# Designing a minibinder for a Bacillota SprT-like domain-containing protein

The starting design is an 82-residue minibinder with four helices, modelled against a largely helical surface of its target, an SprT-like domain-containing protein from Bacillota.

Starting design: MTDEEQIEAFARALTAMFRLAGVDGASEIGELFALMFRAYRREGLSPEEASFSAARRLSEEMSSGDPEGFRELLEYYRRRRH

Target, possibly a single domain of the full protein: MKKVNVLGTTYTVKERNEKSDSKLKECEGYCDPTIKVCVVDDMKDAEKNFSSKDDLNKFKKKVTRHELIHAFLYESGLGENSWAWNEEIVDWLAYQFPKLAQAFKEAGCFE

Predicted complex (target, then binder):
Amino acid sequence: MKKVNVLGTTYTVKERNEKSDSKLKECEGYCDPTIKVCVVDDMKDAEKNFSSKDDLNKFKKKVTRHELIHAFLYESGLGENSWAWNEEIVDWLAYQFPKLAQAFKEAGCFE
Amino acid sequence: MTDEEQIEAFARALTAMFRLAGVDGASEIGELFALMFRAYRREGLSPEEASFSAARRLSEEMSSGDPEGFRELLEYYRRRRH
């Protein structure tokens, strides 16, 4: 269980499985901004679908970023009815964020 | 919420996420996305199309690894905002 400051609001990030949380039957994670929680599947039942533990951990981190992005959007004022609450743009950001952040840090391109 | 209010909120979210990651210039990333989004909207793209086009362009620029290119793109859109 981890806590993350999202634009001044503290969210709790926790791991569950579909037996303890039936919402995970339909998704790998979810964000509930009404109670300030992000839930990520622990992926124990999916371990054999990955070529390595490193690949499994990278996927779990990506899912975690996906759900935190929803939290950032919500806290900025973009709820479920906004164009930005769009799984495709959120997933793009979730996949690309580590690469984008690293590239900007390496480039030193801002003034 | 208007389109303008929504893109401003999105830019704030992007800035906050890059700041959390320790990226210098996080606000410029948010600004560039918003400027591109607005330009695409003026060209007639829907909010969804404009957001994907801006995301794709930002990803391409970052993948080039060219800091001068990023600054030039940002200045290009700054001059064209209306």

Binder helix 1 lies along a hydrophobic stretch that includes target Leu78, Phe72 and Phe97. Helices 1, 2 and 3 gather around target Trp83, while helices 2 and 4 meet target Phe104 and Phe110.

All structures and outcomes here are computed, not measured: each effect comes from comparing predicted interfaces. Each trial makes one mutation in the baseline, the best binder so far, which at first is the starting design.

## The hydrophobic face and its edge

Trial 1. Binder Met17, in helix 1, nestles against target Ile69, Phe72 and Phe97. Is Met17→Gln predicted to strengthen or weaken binding?

Result: It is predicted to weaken it greatly, and the variant cannot be placed reliably on the target. Glutamine is about as long as methionine, so the likely cost is burying a polar amide among hydrophobic side chains.

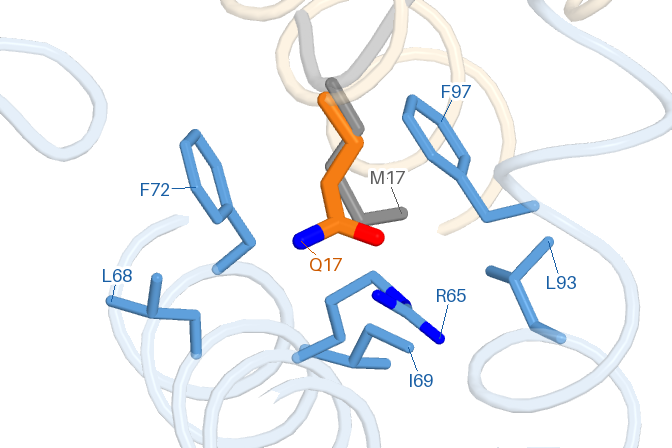
Met17→Gln, with the old side chain gray, the new one orange, and target residues, including Ile69, Phe72 and Phe97, blue. The close-ups each come from a single predicted structure, whose polar contacts are dashed; some don't hold up in repeat predictions, and the text doesn't count them.

Trial 2. Binder Pro67, in the loop before helix 4, touches target Ala107 and Cys109. Is Pro67→Tyr predicted to improve on the baseline?

Result: No, the two are roughly equal, and proline stays. Tyrosine keeps target Cys109 and trades Ala107 for Phe104, apparently an even exchange.

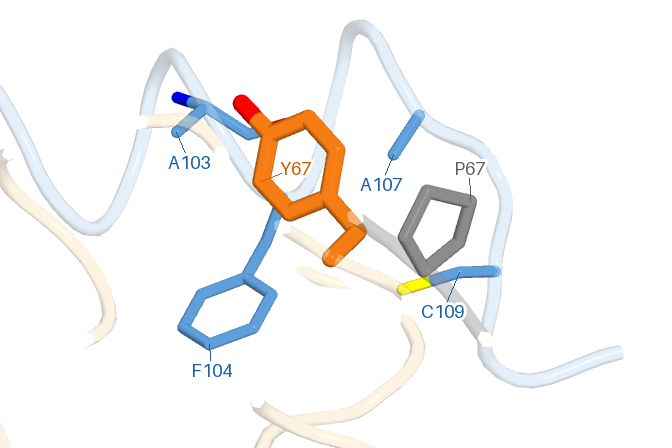
Pro67→Tyr beside target Phe104, Ala107 and Cys109.

Trial 3. Binder Phe18, in helix 1, rests against target Phe97, Leu100 and Ala101. Could Phe18→Val boost affinity?

Result: No, it is expected to reduce binding, and the modelled placement becomes uncertain. Valine is hydrophobic too, but probably too short to fill the ring's space, and its branched shape is less suited to a helix.

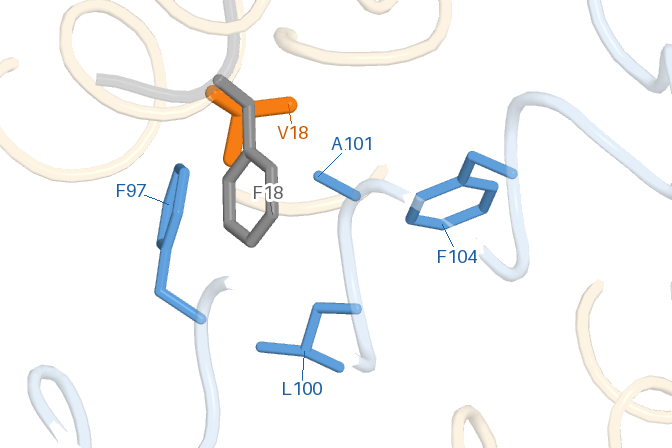
Phe18→Val with target Phe97, Leu100, Ala101 and Phe104.

## The patches around target Trp83 and Phe104

Trial 4. Binder Gln6, in helix 1, contacts target Leu78, Ser82 and Trp83, hydrogen-bonding to the tryptophan's backbone and side chain. If we introduce Gln6→Lys, does predicted binding go down?

Result: Yes, it drops, and no dependable complex emerges. Lysine is longer, charged and unable to accept a hydrogen bond with its side chain, any of which may make it a poor fit here.

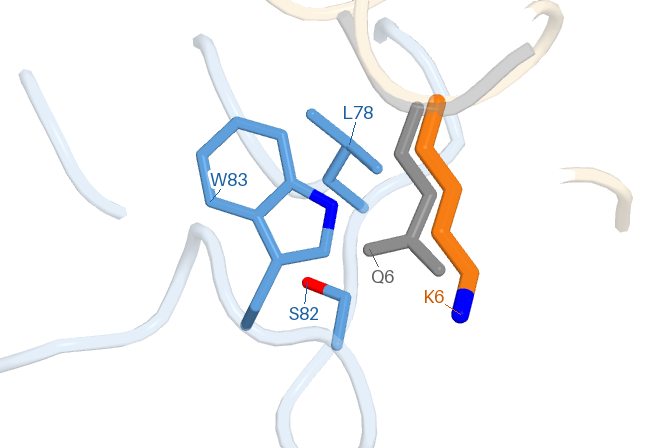
Gln6→Lys near target Leu78, Ser82 and Trp83.

Trial 5. Binder Pro47, in helix 3, leans on target Trp83. Does Pro47→Ala help or hurt?

Result: Neither, in the prediction, so the baseline is unchanged. Alanine still touches target Trp83, suggesting that a small nonpolar side chain is enough.

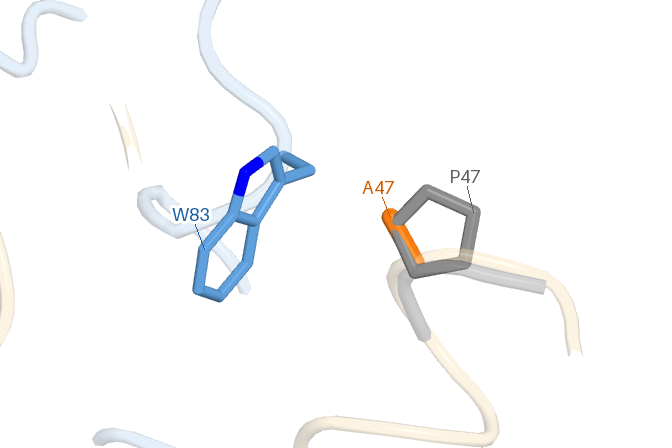
Pro47→Ala next to target Trp83.

Trial 6. Binder Val23, in the loop after helix 1, meets target Ala101, Phe104 and Lys105. Is Val23→Ser predicted to strengthen or weaken binding?

Result: It is predicted to weaken it. The binder's position is too uncertain to assign new contacts, but a small hydroxyl-bearing side chain probably covers this mostly nonpolar patch less well than valine.

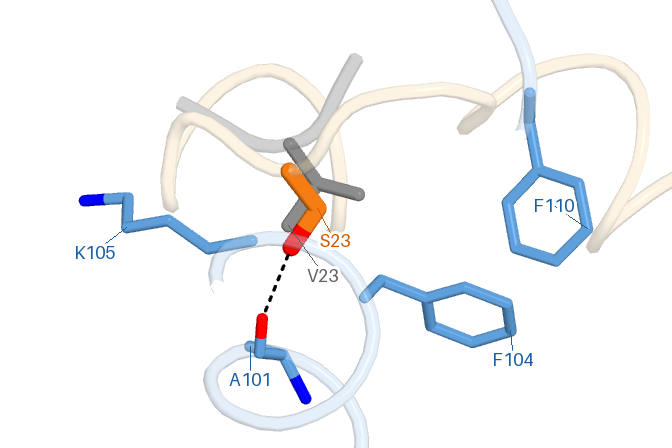
Val23→Ser with target Ala101, Phe104 and Lys105.

Trial 7. Binder Ile7, in helix 1, lies against target Trp83. Is Ile7→Val a predicted improvement?

Result: No, it is about level, and isoleucine stays. Valine only grazes target Trp83, and binder Ser59 loses its hydrogen bond to target Trp92. Neither change seems to matter much in this design.

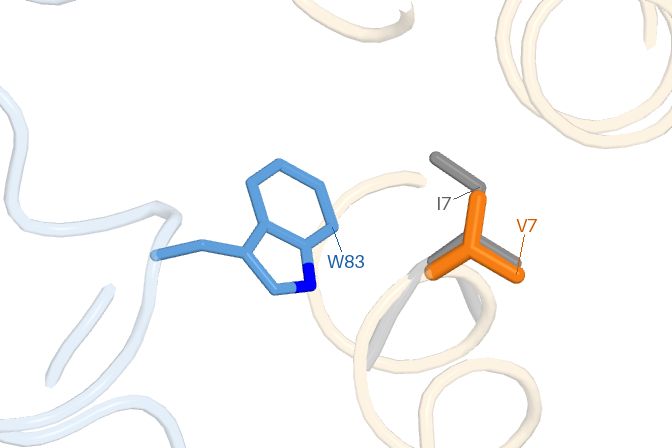
Ile7→Val beside target Trp83.

Trial 8. Binder Ile29, in helix 2, sits against target Phe104 and Phe110. Could Ile29→Val boost affinity?

Result: No, binding is expected to stay level, and the mutation is not kept. Valine reaches the same target rings, so isoleucine's extra carbon appears dispensable.

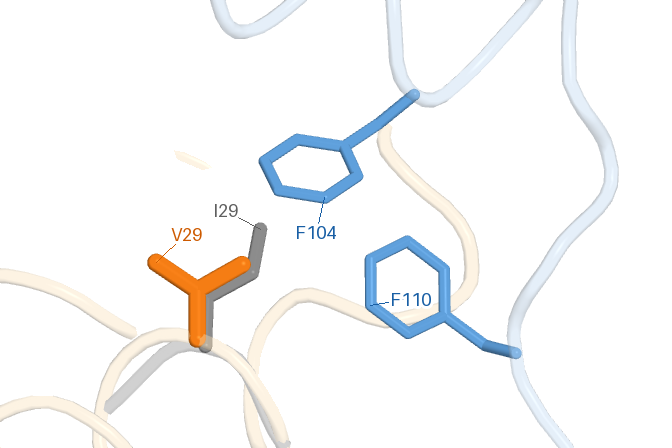
Ile29→Val with target Phe104 and Phe110.

## Helix 1 beside target Leu78

Trial 9. Binder Ala9, in helix 1, touches target Ser76 and Leu78, and its backbone hydrogen-bonds to that serine. Imagine a binder differing from the baseline only by Ala9→Asn: how would its affinity compare?

Result: Predicted affinity is comparable, so alanine stays. Asparagine hydrogen-bonds to the backbone of target Ser76 and still touches Leu78, while binder Arg12 settles against target Ser76. This spot seems able to accommodate a polar group.

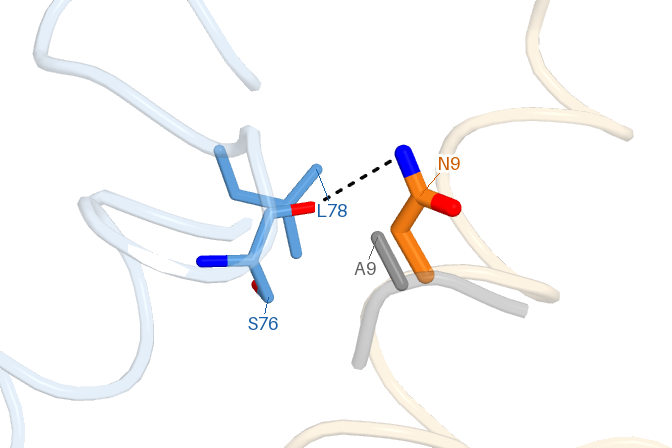
Ala9→Asn near target Ser76 and Leu78.

Trial 10. Binder Gln6 still lies among target Leu78, Ser82 and Trp83. If we introduce Gln6→Trp, does predicted binding go down?

Result: Yes, it falls sharply, leaving no trustworthy bound arrangement. The bulky indole probably crowds the target loop around Trp83, and it cannot reproduce glutamine's hydrogen bonding.

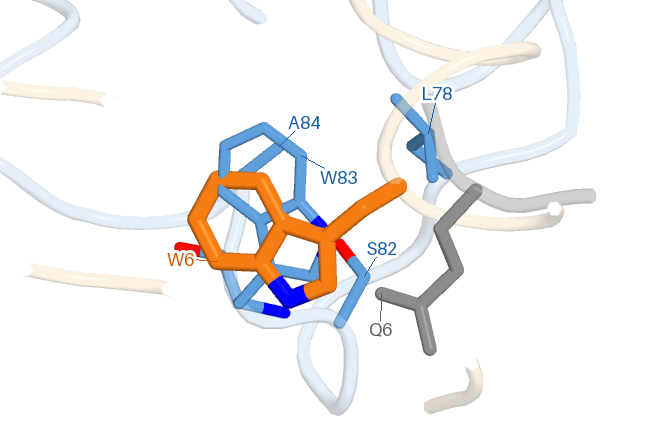
Gln6→Trp, laid onto the earlier design's pose, with target Leu78, Ser82, Trp83 and Ala84.

## The surface from target Leu100 to Phe110

Trial 11. Binder Met62, in helix 3, contacts target Leu100, Ala103 and Phe104. Does Met62→Leu help or hurt?

Result: Neither; computed binding is about the same, and methionine stays. Leucine meets the same target residues, presumably because it offers similar hydrophobic bulk.

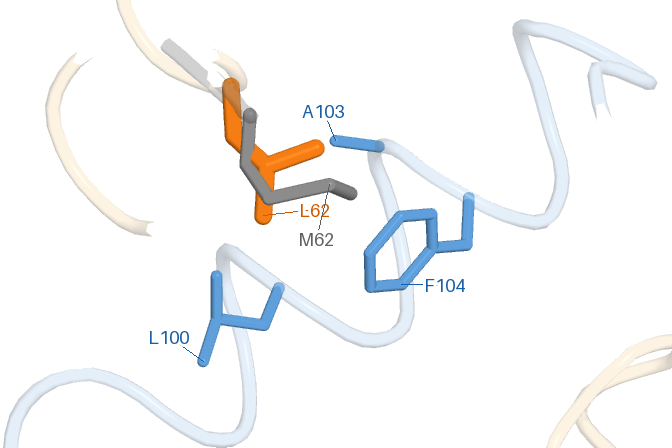
Met62→Leu with target Leu100, Ala103 and Phe104.

Trial 12. Return to binder Ile29, against target Phe104 and Phe110. Is Ile29→Thr predicted to strengthen or weaken binding?

Result: It is predicted to weaken it, and the docking becomes unreliable. Threonine has nearly the shape of the tolerated valine, with a hydroxyl replacing a methyl. That points to polarity beside the aromatic rings as the likely problem.

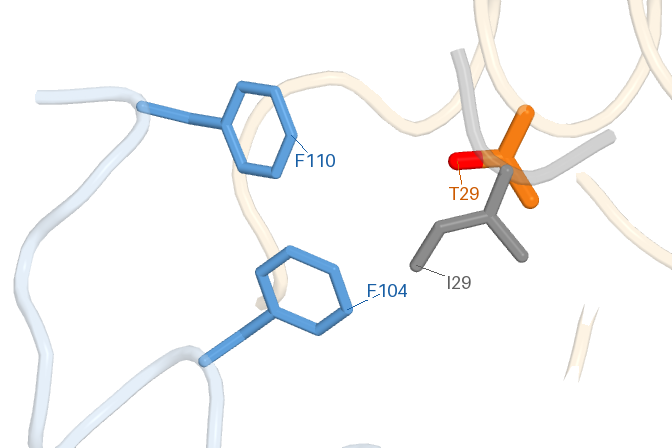
Ile29→Thr beside target Phe104 and Phe110.

## The target's Trp83 loop and binder helix 2

Trial 13. Consider binder Gln6 again, touching target Leu78 and Ser82 and hydrogen-bonded to Trp83. Is Gln6→Ser predicted to improve on the baseline?

Result: Yes, by a large margin, and this variant becomes the baseline. Serine touches and hydrogen-bonds to target Trp83 but gives up the backbone bond and the contacts with Leu78 and Ser82. Elsewhere, binder Pro67 leaves target Cys109. Since glutamine, lysine and tryptophan all fare worse, a short polar side chain may simply fit this space with less crowding.

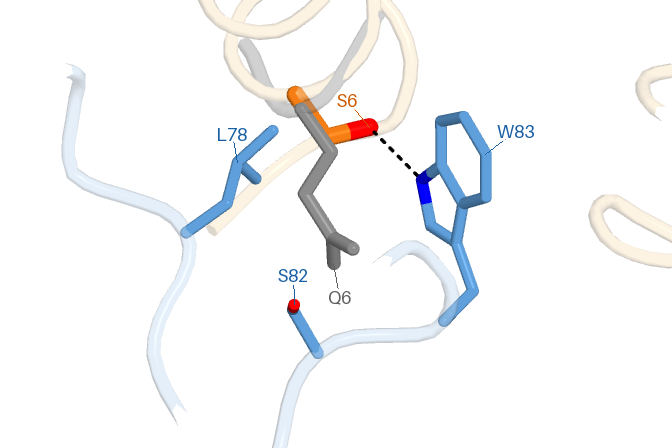
Gln6→Ser with target Leu78, Ser82 and Trp83.

Trial 14. Binder Ser27, in helix 2, makes no lasting contact with the target. Could Ser27→Arg boost affinity?

Result: Yes, it is expected to boost binding, and the baseline now carries Ser6 and Arg27. Arginine has no consistent target partner either. Elsewhere, binder Phe18, Glu48 and Met62 gain contacts with target Leu93, Trp83 and Gln96, respectively, while binder Ala21 and Val23 release target Lys105. The effect seems indirect, perhaps through arginine's greater preference for helices, but the contacts do not establish a cause.

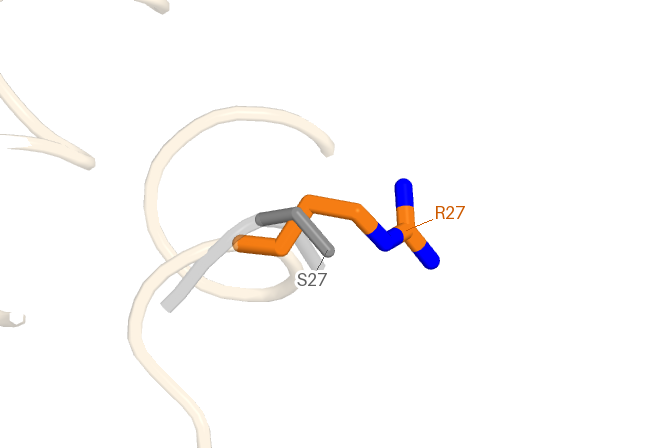
Ser27→Arg, with no target residue close enough to be drawn.

## Helices 1 and 3 around target Trp83

Trial 15. Binder Ser51, in helix 3, fits against target Trp83 and Ile89 in this baseline. Imagine changing only Ser51→Gly: how would affinity compare?

Result: Predicted affinity is much lower. Glycine scarcely reaches either target residue. Among other shifts, binder Phe52 and Met62 lose target Asn86 and Gln96, respectively, although binder Phe10 gains target Ile89. Removing the side chain probably leaves a gap and may loosen helix 3.

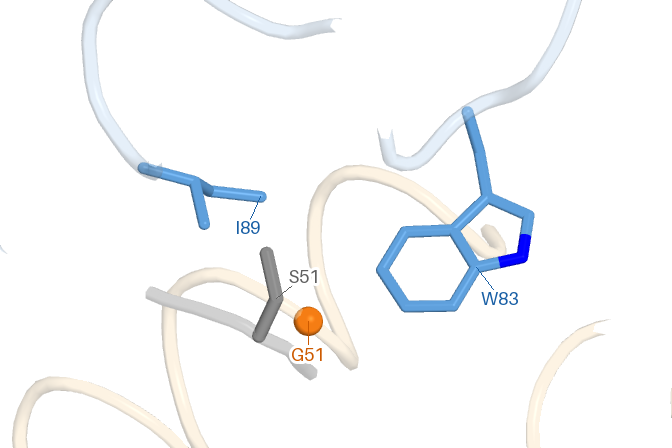
Ser51→Gly with target Trp83 and Ile89.

Trial 16. Binder Ser6 touches target Trp83 and hydrogen-bonds to it. If we introduce Ser6→Gln, restoring the starting residue with binder Arg27 now present, does predicted binding go down?

Result: Yes, it drops steeply, so serine stays. Glutamine keeps the interactions with target Trp83 and reaches Leu78, but binder Ala13, Phe18 and Glu48 lose target Leu73, Leu93 and Trp83, respectively, as binder Ala21 and Val23 regain target Lys105. The longer side chain may shift how the whole binder sits. Serine is favored with or without Arg27.

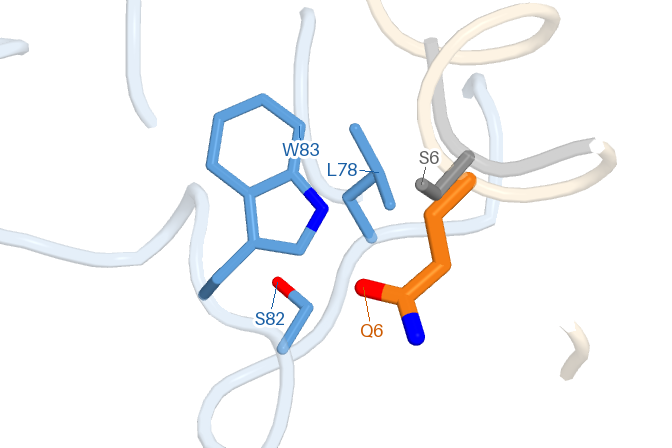
Ser6→Gln near target Leu78, Ser82 and Trp83.

Trial 17. Binder Glu48, in helix 3, lies alongside target Trp83. Does Glu48→Ala help or hurt?

Result: It hurts predicted binding badly. Alanine keeps no regular contact with the target. Other contacts rearrange too, with binder Phe52 losing target Asn86 and binder Phe70 gaining target Cys109. Glutamate's length probably helps enclose the tryptophan; this trial cannot tell whether its charge also matters.

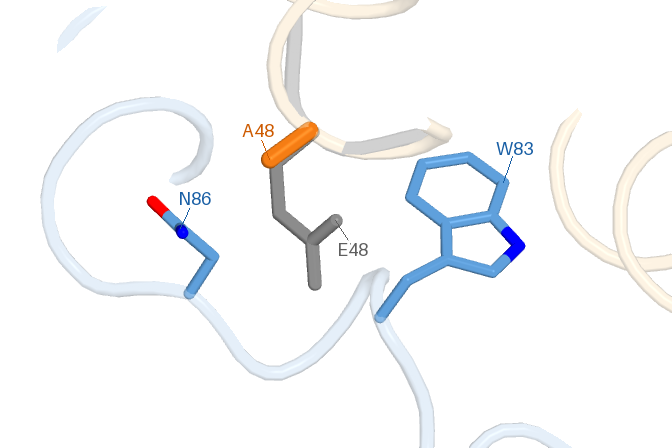
Glu48→Ala beside target Trp83 and Asn86.

Trial 18. Binder Phe10, in helix 1, is tucked among target Leu73, Leu78, Trp83 and Ala84. Is Phe10→Tyr predicted to strengthen or weaken binding?

Result: It is predicted to weaken it greatly. Tyrosine keeps the same neighbors, but among the changes elsewhere, binder Phe18, Ser51 and Phe52 lose target Leu93, Ile89 and Asn86, respectively. The added hydroxyl is probably costly to bury and may nudge the surfaces apart.

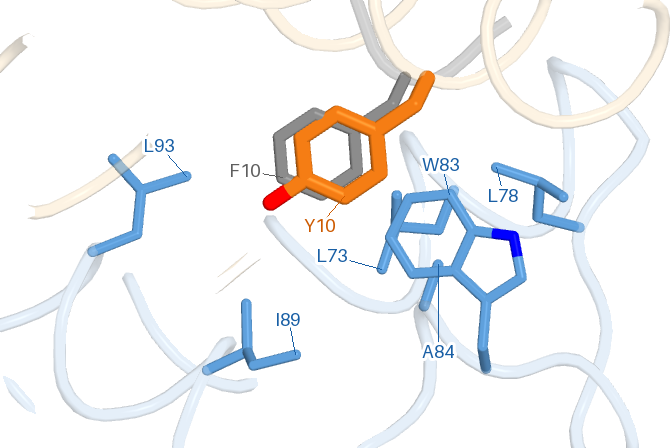
Phe10→Tyr with target residues including Leu73, Leu78, Trp83 and Ala84.

## The whole interface

The best design overall carries Gln6→Ser and Ser27→Arg. Its interface is modelled with confidence, and it is predicted to bind far better than the starting design.

Final design: MTDEESIEAFARALTAMFRLAGVDGAREIGELFALMFRAYRREGLSPEEASFSAARRLSEEMSSGDPEGFRELLEYYRRRRH

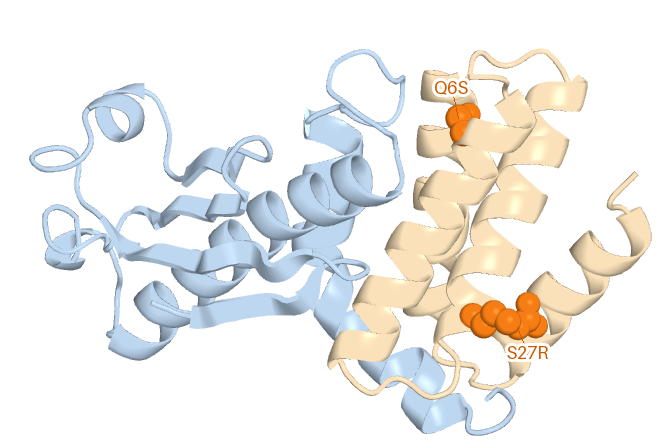
The final complex, with the target pale blue, the binder pale orange and the side chains that differ from the start as orange spheres.

The predictions favor a binder that covers the target's hydrophobic face with well-fitted nonpolar side chains. Binder Phe10, Met17 and Phe18 anchor helix 1, supported by Val23 and by isoleucine or valine at position 29. Methionine and leucine serve about equally at binder position 62, and positions 7, 9, 47 and 67 tolerate the substitutions tried in the starting design.

Around target Trp83, the predictions favor a short hydrogen-bonding serine at binder position 6, the reach of glutamate at 48 and serine's small side chain at 51. Away from direct contact, they prefer arginine to serine at 27. They argue against adding polar groups at binder positions 10, 17, 23 and 29, putting long or bulky residues at 6, and trimming the side chains at 18, 48 and 51.